The target was acylphosphatase from Vagococcus acidifermentans, a small enzyme that hydrolyses acyl phosphates. The site was a mostly helical surface, combining aliphatic and aromatic side chains with polar and charged ones.

Target sequence: MPDFPETELIAKRLIFSGNVQGVGFRQQFSLIAKKVGVTGWVRNLPDGRVESLVQGTEEKIAFLISYMQQQKRLFIRDVAEEQRDVSSELSHFSILY

Starting binder, a nanobody of 126 residues: QVQLVESGGGLVQAGGSLRLSCAVSGRTFSSLNVGWFRQAPGKEREFVATIVSIANITLYADSVKGRFTISRDTAKNMVFLQMNSLKIEDTALYYCAVTRNTLFNRLQKPSAYDYWGQGTQVTVSS

Predicted starting complex, target first:
């Protein structure tokens, strides 16, 4: 019996607005991304927002976003998503400073 | 088709402990999210805890956090709810349920769960 096809890898640029800097956002985002197998990076923007490039299945990326939205210590006002090309060079998850 | 069988309920004094078990049959156990819900007489079914197939991440209702622990034994196709420091307010019929839905914000909602057990009664006396 053939295996079901794997869900296709996608990549998205995410922009988180709200009270998202200085509250442990990047650290928690990186921890969950690594646990679920999402690769890419996360960084603070000078304007107070948080930017991330994430690569994984749509299911895993949606889980990561929804997990962060439920964290009581964070106030995420908005999440903007933009599709990006998948890259084989994104092999781990990093916090960029 | 998934079948769920709860066990481990009973009568216990306040401050005591019980361990509920949920036996999950079917070929897809490793991909299922398993939640515990409870319903007291005259009340709506409420969320207790869920263990997510993705990385065994756990989620608890505020009312049970620190007292209840959900865990999974994949080799036995079992999910457990360890209930410590039980209160009279914990008295309810406890159900396990499963879903493949992976949106974290939906895992507290009964409507997101596809299959349900028949329930096991937990009664906490003073």
């Amino acid at each position: 019996m053939p295996d079901f096809p794997e869900t296709e890898l996608i990549a998205k640029r995410l922009i988180f607005s709200g009270n998202v800097q200085g509250v442990g956002f990047r650290q928690q985002f990186s921890l969950i991304a690594k646990k679920v197998g999402v690769t890419g990076w996360v960084r603070n923007l000078p304007d107070g927002r948080v930017e991330s490039l994430v690569q994984g299945t749509e299911e895993k990326i949606a889980f990561l976003i929804s997990y962060m939205q439920q964290q009581k210590r964070l106030f995420i006002r908005d999440v903007a998503e933009e599709q990006r090309d998948v890259s084989s060079e994104l092999s781990h998850f990093s916090i960029l400073y | 088709q998934v079948q769920l069988v709860e066990s481990g309920g009973g009568l216990v004094q306040a401050g005591g402990s019980l361990r509920l078990s949920c036996a999950v049959s079917g070929r897809t156990f490793s991909s299922l999210n398993v939640g515990w819900f409870r319903q007291a007489p005259g009340k709506e079914r409420e969320f207790v805890a869920t263990i997510v197939s993705i990385a065994n991440i756990t989620l608890y209702a505020d009312s049970v956090k620190g007292r209840f622990t959900i865990s999974r034994d994949t080799a036995k196709n079992m999910v457990f709810l360890q209930m410590n420091s039980l209160k009279i307010e914990d008295t309810a019929l406890y159900y396990c349920a499963v879903t493949r839905n992976t949106l974290f914000n939906r895992l507290q909602k009964p409507s997101a769960y596809d299959y349900w057990g028949q329930g096991t009664q937990v009664t906490v006396s003073s």

All structures were computer models, and effects on binding were predicted from them rather than measured. Numbering is sequential along each chain and follows no antibody scheme. Each mutant was made from the best design so far, called the parent sequence, by editing the binder's CDR2 and CDR3 loops.

## Mutant 1: L103F and N105Q

In CDR3, Leu103 lay against target Ala62, and Asn105 against target Gln70. With L103F and N105Q, predicted binding deteriorated relative to the parent sequence. No reliable pose emerged. Either larger side chain may have crowded the helix.

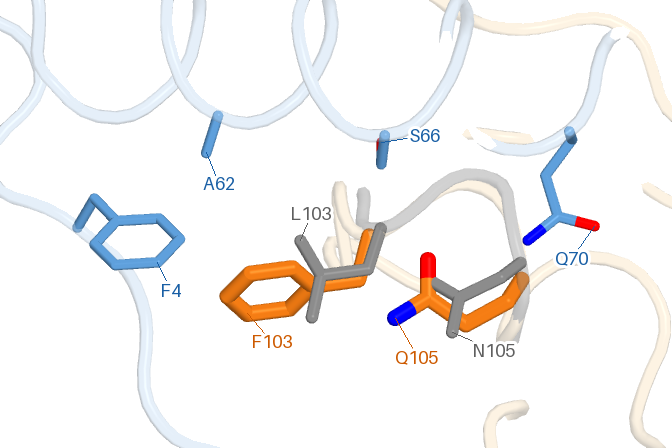
L103F and N105Q are shown with old side chains in gray, new ones in orange, and target Phe4, Ala62, Ser66 and Gln70 in blue. Dashes in these pictures mark polar contacts in a single prediction; the text counts only contacts that most of the models share.

## Mutant 2: L103G

L103G removed the side chain that touched target Ala62. The mutant was predicted to underperform the parent sequence and could not be placed with confidence. Glycine probably sacrificed nonpolar contact and loosened the loop.

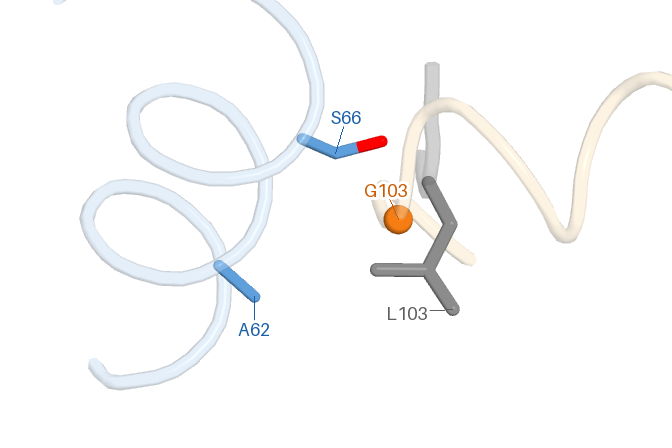
L103G is shown beside target Ala62 and Ser66.

## Mutant 3: N105I

N105I replaced the amide resting on target Gln70 with a branched hydrocarbon. Predicted binding went down, and the pose was uncertain. Isoleucine, whose side chain cannot form hydrogen bonds, may have suited this polar patch poorly.

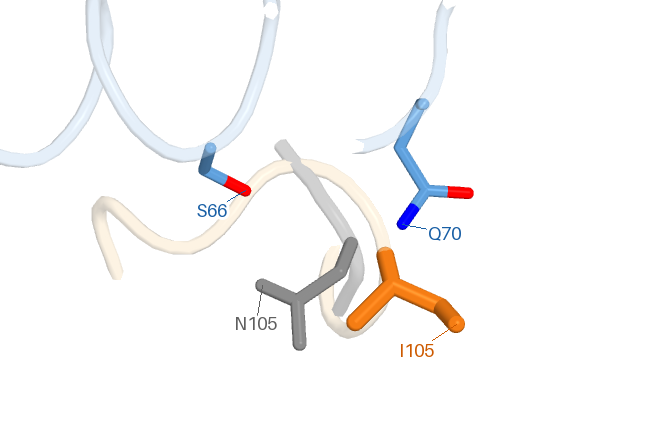
N105I is shown beside target Ser66 and Gln70.

## Mutant 4: T102R and F104N

Binder Thr102 touched target Glu59, while Phe104 nestled among target Phe63, Ser66, Tyr67 and Gln70. After T102R and F104N, computed affinity was lower, with no dependable pose. Any attraction between arginine and glutamate may have been outweighed by loss of the ring, although the edits were not separated.

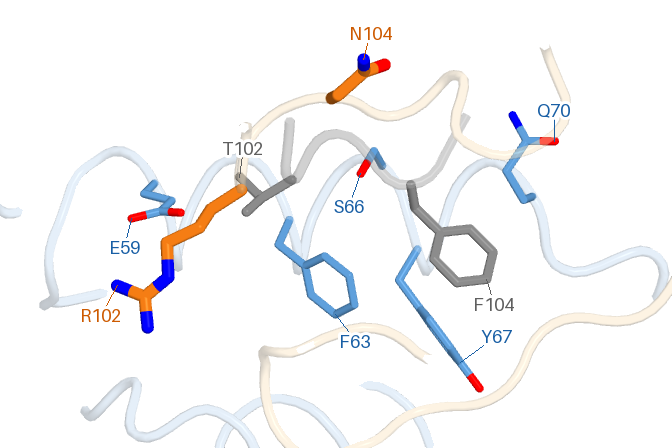
T102R and F104N are overlaid on the parent pose, with target Glu59, Phe63, Ser66, Tyr67 and Gln70.

## Mutant 5: F104H

F104H changed only the ring lying against target Phe63 and Tyr67. Modelled binding weakened relative to the parent sequence, and the new contacts could not be assigned. Histidine is aromatic but smaller and more polar, which suggested that aromaticity alone was insufficient.

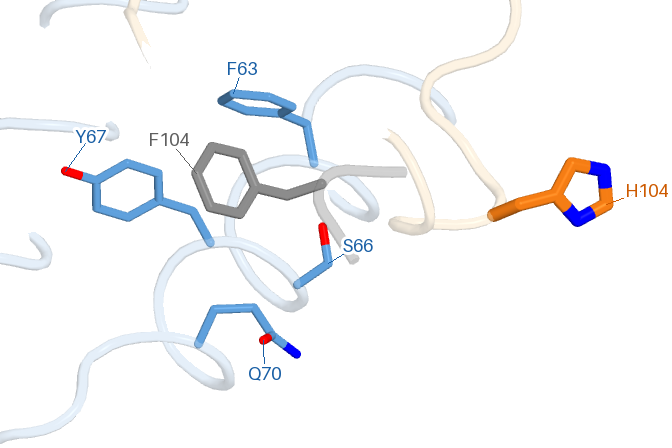
F104H is overlaid on the parent pose, with target Phe63, Ser66, Tyr67 and Gln70.

## Mutant 6: T102V and K109Y

T102V altered the residue touching target Glu59, and K109Y one with no steady target contact. This mutant was predicted to outperform the parent sequence by a wide margin, and both edits were carried forward.

Val102 still touched target Glu59, while Tyr109 found no lasting partner. The pose shifted, bringing binder Leu59 against target Gln70, and binder Leu103 and Asn105 against target Ser66. Exchanging threonine's hydroxyl for a methyl may have made burial easier, or tyrosine may have steadied the loop. Neither edit could be credited alone.

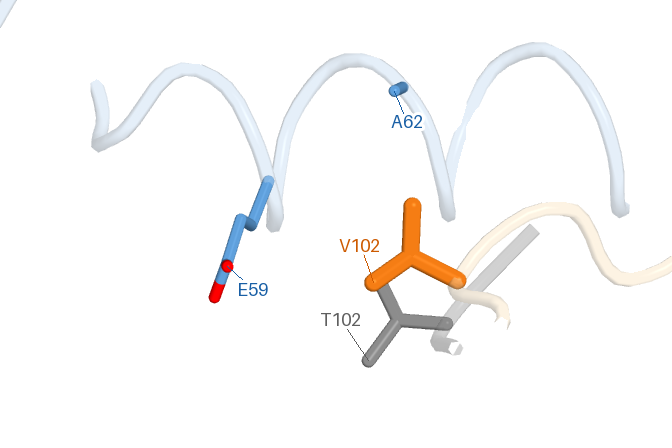
T102V is shown beside target Glu59 and Ala62.

## Mutant 7: I57L

I57L moved the branch point of a CDR2 side chain that contacted target Phe63 and Tyr67. Predicted binding fell steeply. Leucine touched the same residues, so the contacts did not explain the loss.

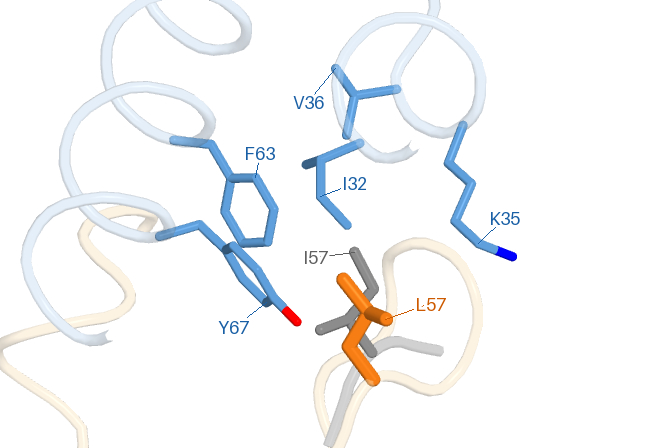
I57L is shown among target Ile32, Lys35, Val36, Phe63 and Tyr67.

## Mutant 8: V102A and F104M

V102A shortened the side chain on target Glu59, and F104M replaced the ring on target Phe63 and Tyr67. Computed affinity was far lower, and no convincing pose was found. Both replacements were nonpolar, so size and shape probably mattered at one or both positions.

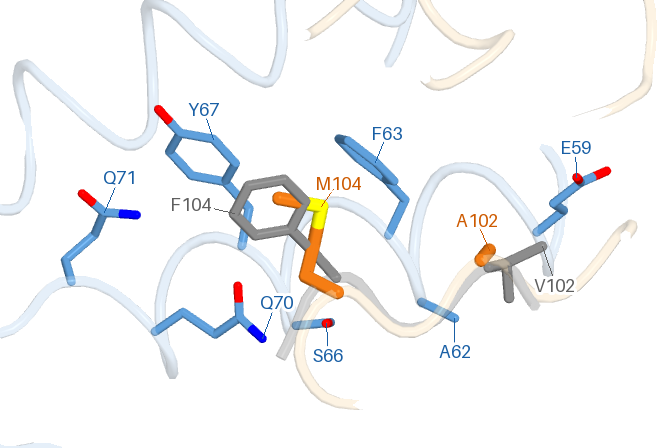
V102A and F104M are shown with target residues including Glu59, Phe63, Tyr67 and Gln70.

## Mutant 9: L103G

L103G was repeated in the new parent sequence, where leucine reached both Ala62 and Ser66 of the target. Predicted binding deteriorated sharply, leaving the pose unresolved. Losses in both backgrounds suggested that leucine helped to seat CDR3 on the helix.

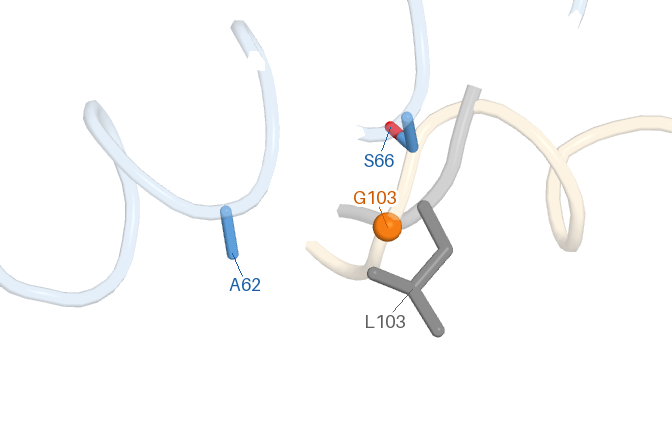
L103G is shown next to target Ala62 and Ser66.

## Mutant 10: F104V

F104V shrank the residue that met target Phe63, Ser66, Tyr67 and Gln70. The mutant was predicted to fall short of the parent sequence.

Valine kept those partners and the backbone hydrogen bond to target Ser66, but contacts elsewhere rearranged. Binder Ile54 gained target Lys60, binder Ala55 gained target Val36, and binder Leu59 moved from target Gln70 to Tyr67. Binder Ile57 and Asn105 lost target Tyr67 and Ser66, respectively. Valine probably filled the space less completely than the ring had.

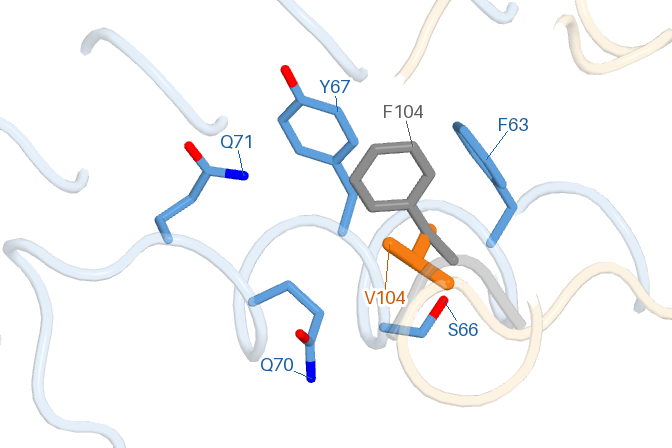
F104V is shown among target Phe63, Ser66, Tyr67, Gln70 and Gln71.

## Mutant 11: V102W and F104Q

V102W enlarged the residue against target Glu59, and F104Q put an amide in place of the ring on target Phe63 and Tyr67. Modelled binding dropped greatly, without a trustworthy pose. Crowding by tryptophan, lost hydrophobic contact, or both could have been responsible.

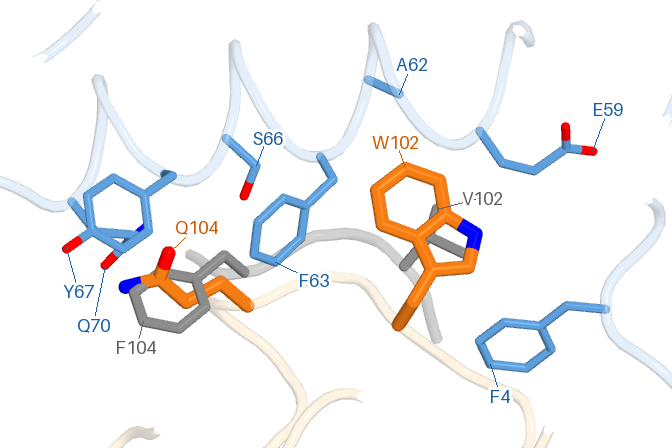
V102W and F104Q are shown with target residues including Glu59, Ala62, Phe63 and Tyr67.

## Mutant 12: N105S

Binder Asn105 now touched target Ser66 and Gln70 and formed a hydrogen bond to target Gln69. With N105S, predicted affinity was much reduced, and the binder's placement was uncertain. Serine, although polar, may have been too short to make the same contacts.

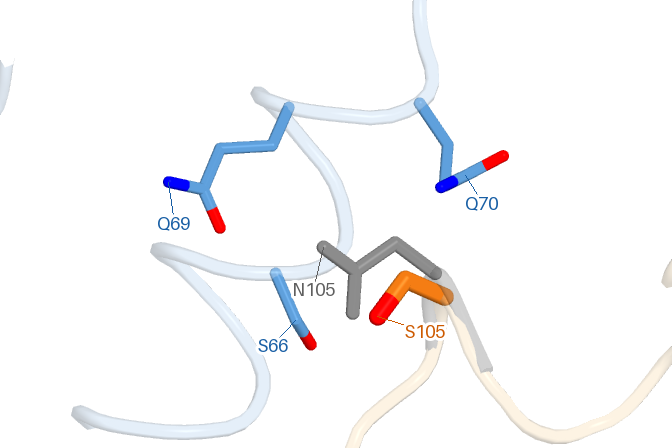
N105S is shown beside target Ser66, Gln69 and Gln70.

## Mutant 13: A55V and F104L

A55V enlarged a residue that grazed target Lys35, while F104L replaced the ring on target Phe63 and Tyr67. Relative to the parent sequence, computed binding worsened greatly, and no clear pose emerged. Leucine may have been a poor substitute for a flat ring, but A55V could also have contributed.

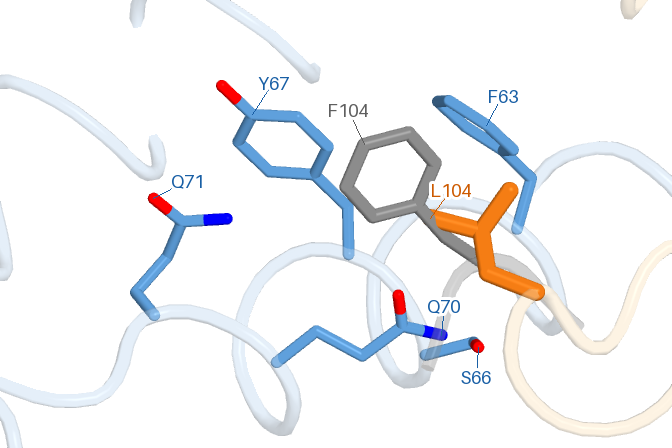
F104L is shown among target Phe63, Ser66, Tyr67, Gln70 and Gln71.

## Mutant 14: N105T

N105T replaced the asparagine that hydrogen-bonded to target Gln69. The mutant was predicted to trail the parent sequence badly, and its contacts remained undefined. Like serine, threonine probably could not reproduce the reach and geometry of the amide.

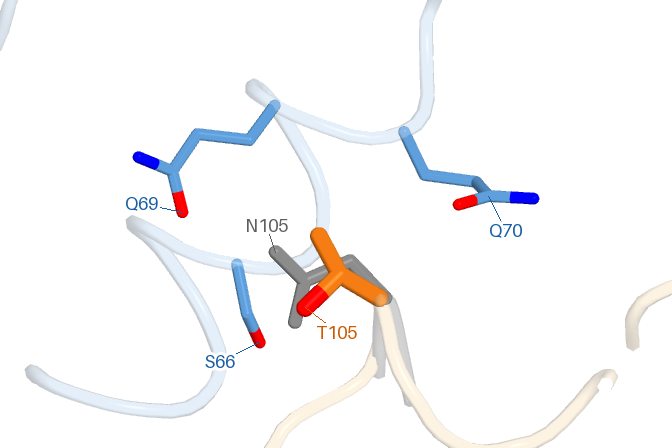
N105T is shown beside target Ser66, Gln69 and Gln70.

## Mutant 15: F104K

F104K put a flexible, charged side chain where the ring had met target Phe63 and Tyr67. Predicted binding went down sharply, with no reliable pose. Losing the ring and partly burying a charge were both likely costs.

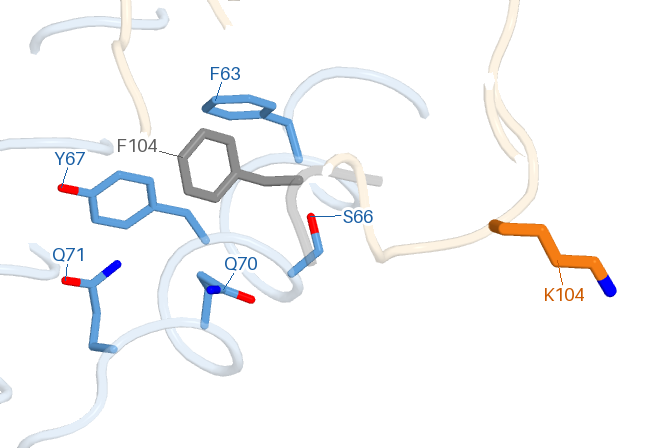
F104K is overlaid on the parent pose, with target Phe63, Ser66, Tyr67, Gln70 and Gln71.

## Mutant 16: V52A

V52A trimmed a CDR2 side chain that rested on target Phe63. Computed affinity was higher, and the edit joined the parent sequence. Alanine retained the contact. It may have let the loop settle more comfortably against the ring, although the contacts alone gave no explanation.

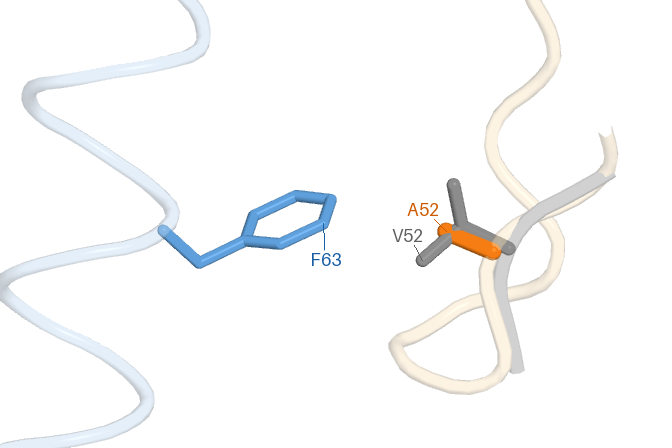
V52A is shown beside target Phe63.

## Mutant 17: I54D and V102Y

Binder Ile54 covered target Val36 and Phe63, and Val102 touched target Glu59. With I54D and V102Y, predicted binding deteriorated severely relative to the parent sequence. The binder adopted a different pose, in which Asp54 only brushed target Leu31 and Lys35, and Tyr102 scarcely reached target Met1. A charge on the hydrophobic patch, added bulk at position 102, or both may have displaced it.

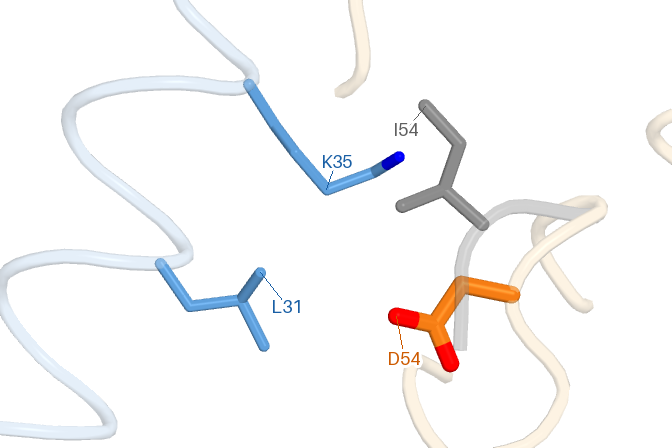
I54D is shown near target Leu31 and Lys35, with the parent binder overlaid on the new pose.

## What the predictions favored

The best design carried V52A, T102V and K109Y. Its interface was modelled with confidence, and it was predicted to bind far better than the starting nanobody.

Final sequence: QVQLVESGGGLVQAGGSLRLSCAVSGRTFSSLNVGWFRQAPGKEREFVATIASIANITLYADSVKGRFTISRDTAKNMVFLQMNSLKIEDTALYYCAVTRNVLFNRLQYPSAYDYWGQGTQVTVSS

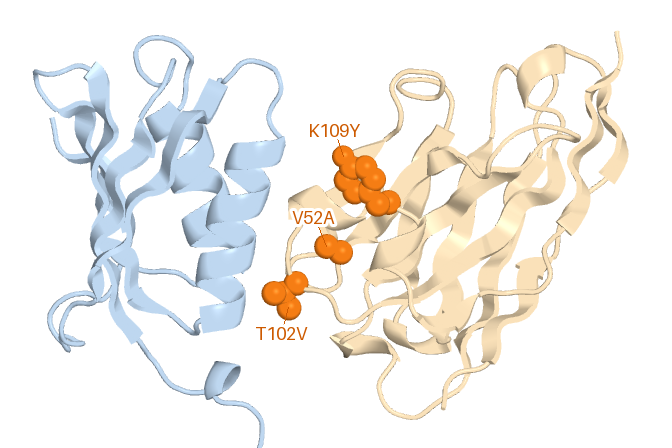
The final complex is shown with the target in pale blue, the binder in pale orange, and side chains changed from the start as orange spheres.

The predictions favored nonpolar cover for target Phe63 and Tyr67 from both loops. In CDR2, this meant a small Ala52 on target Phe63, Ile54 on target Val36 and Phe63, and Ile57 on target Ile32, Phe63 and Tyr67. In CDR3, it meant the ring of Phe104, with its backbone hydrogen bond to target Ser66, and Leu103 against target Ala62 and Ser66. Val102 and Tyr109 were supported only as a pair. At the polar edge, binder Asn105 and Gln108 supplied hydrogen bonds to target Gln69 and Gln70, respectively.

The predictions argued against replacing Phe104 or Asn105, against glycine at position 103, and against even leucine at position 57. Less certainly, because those edits came in pairs, they disfavored a negative charge at position 54 and bulky residues at position 102. Overall, they favored closely fitted hydrophobic side chains over the target's aromatic patch, with amides along its polar border.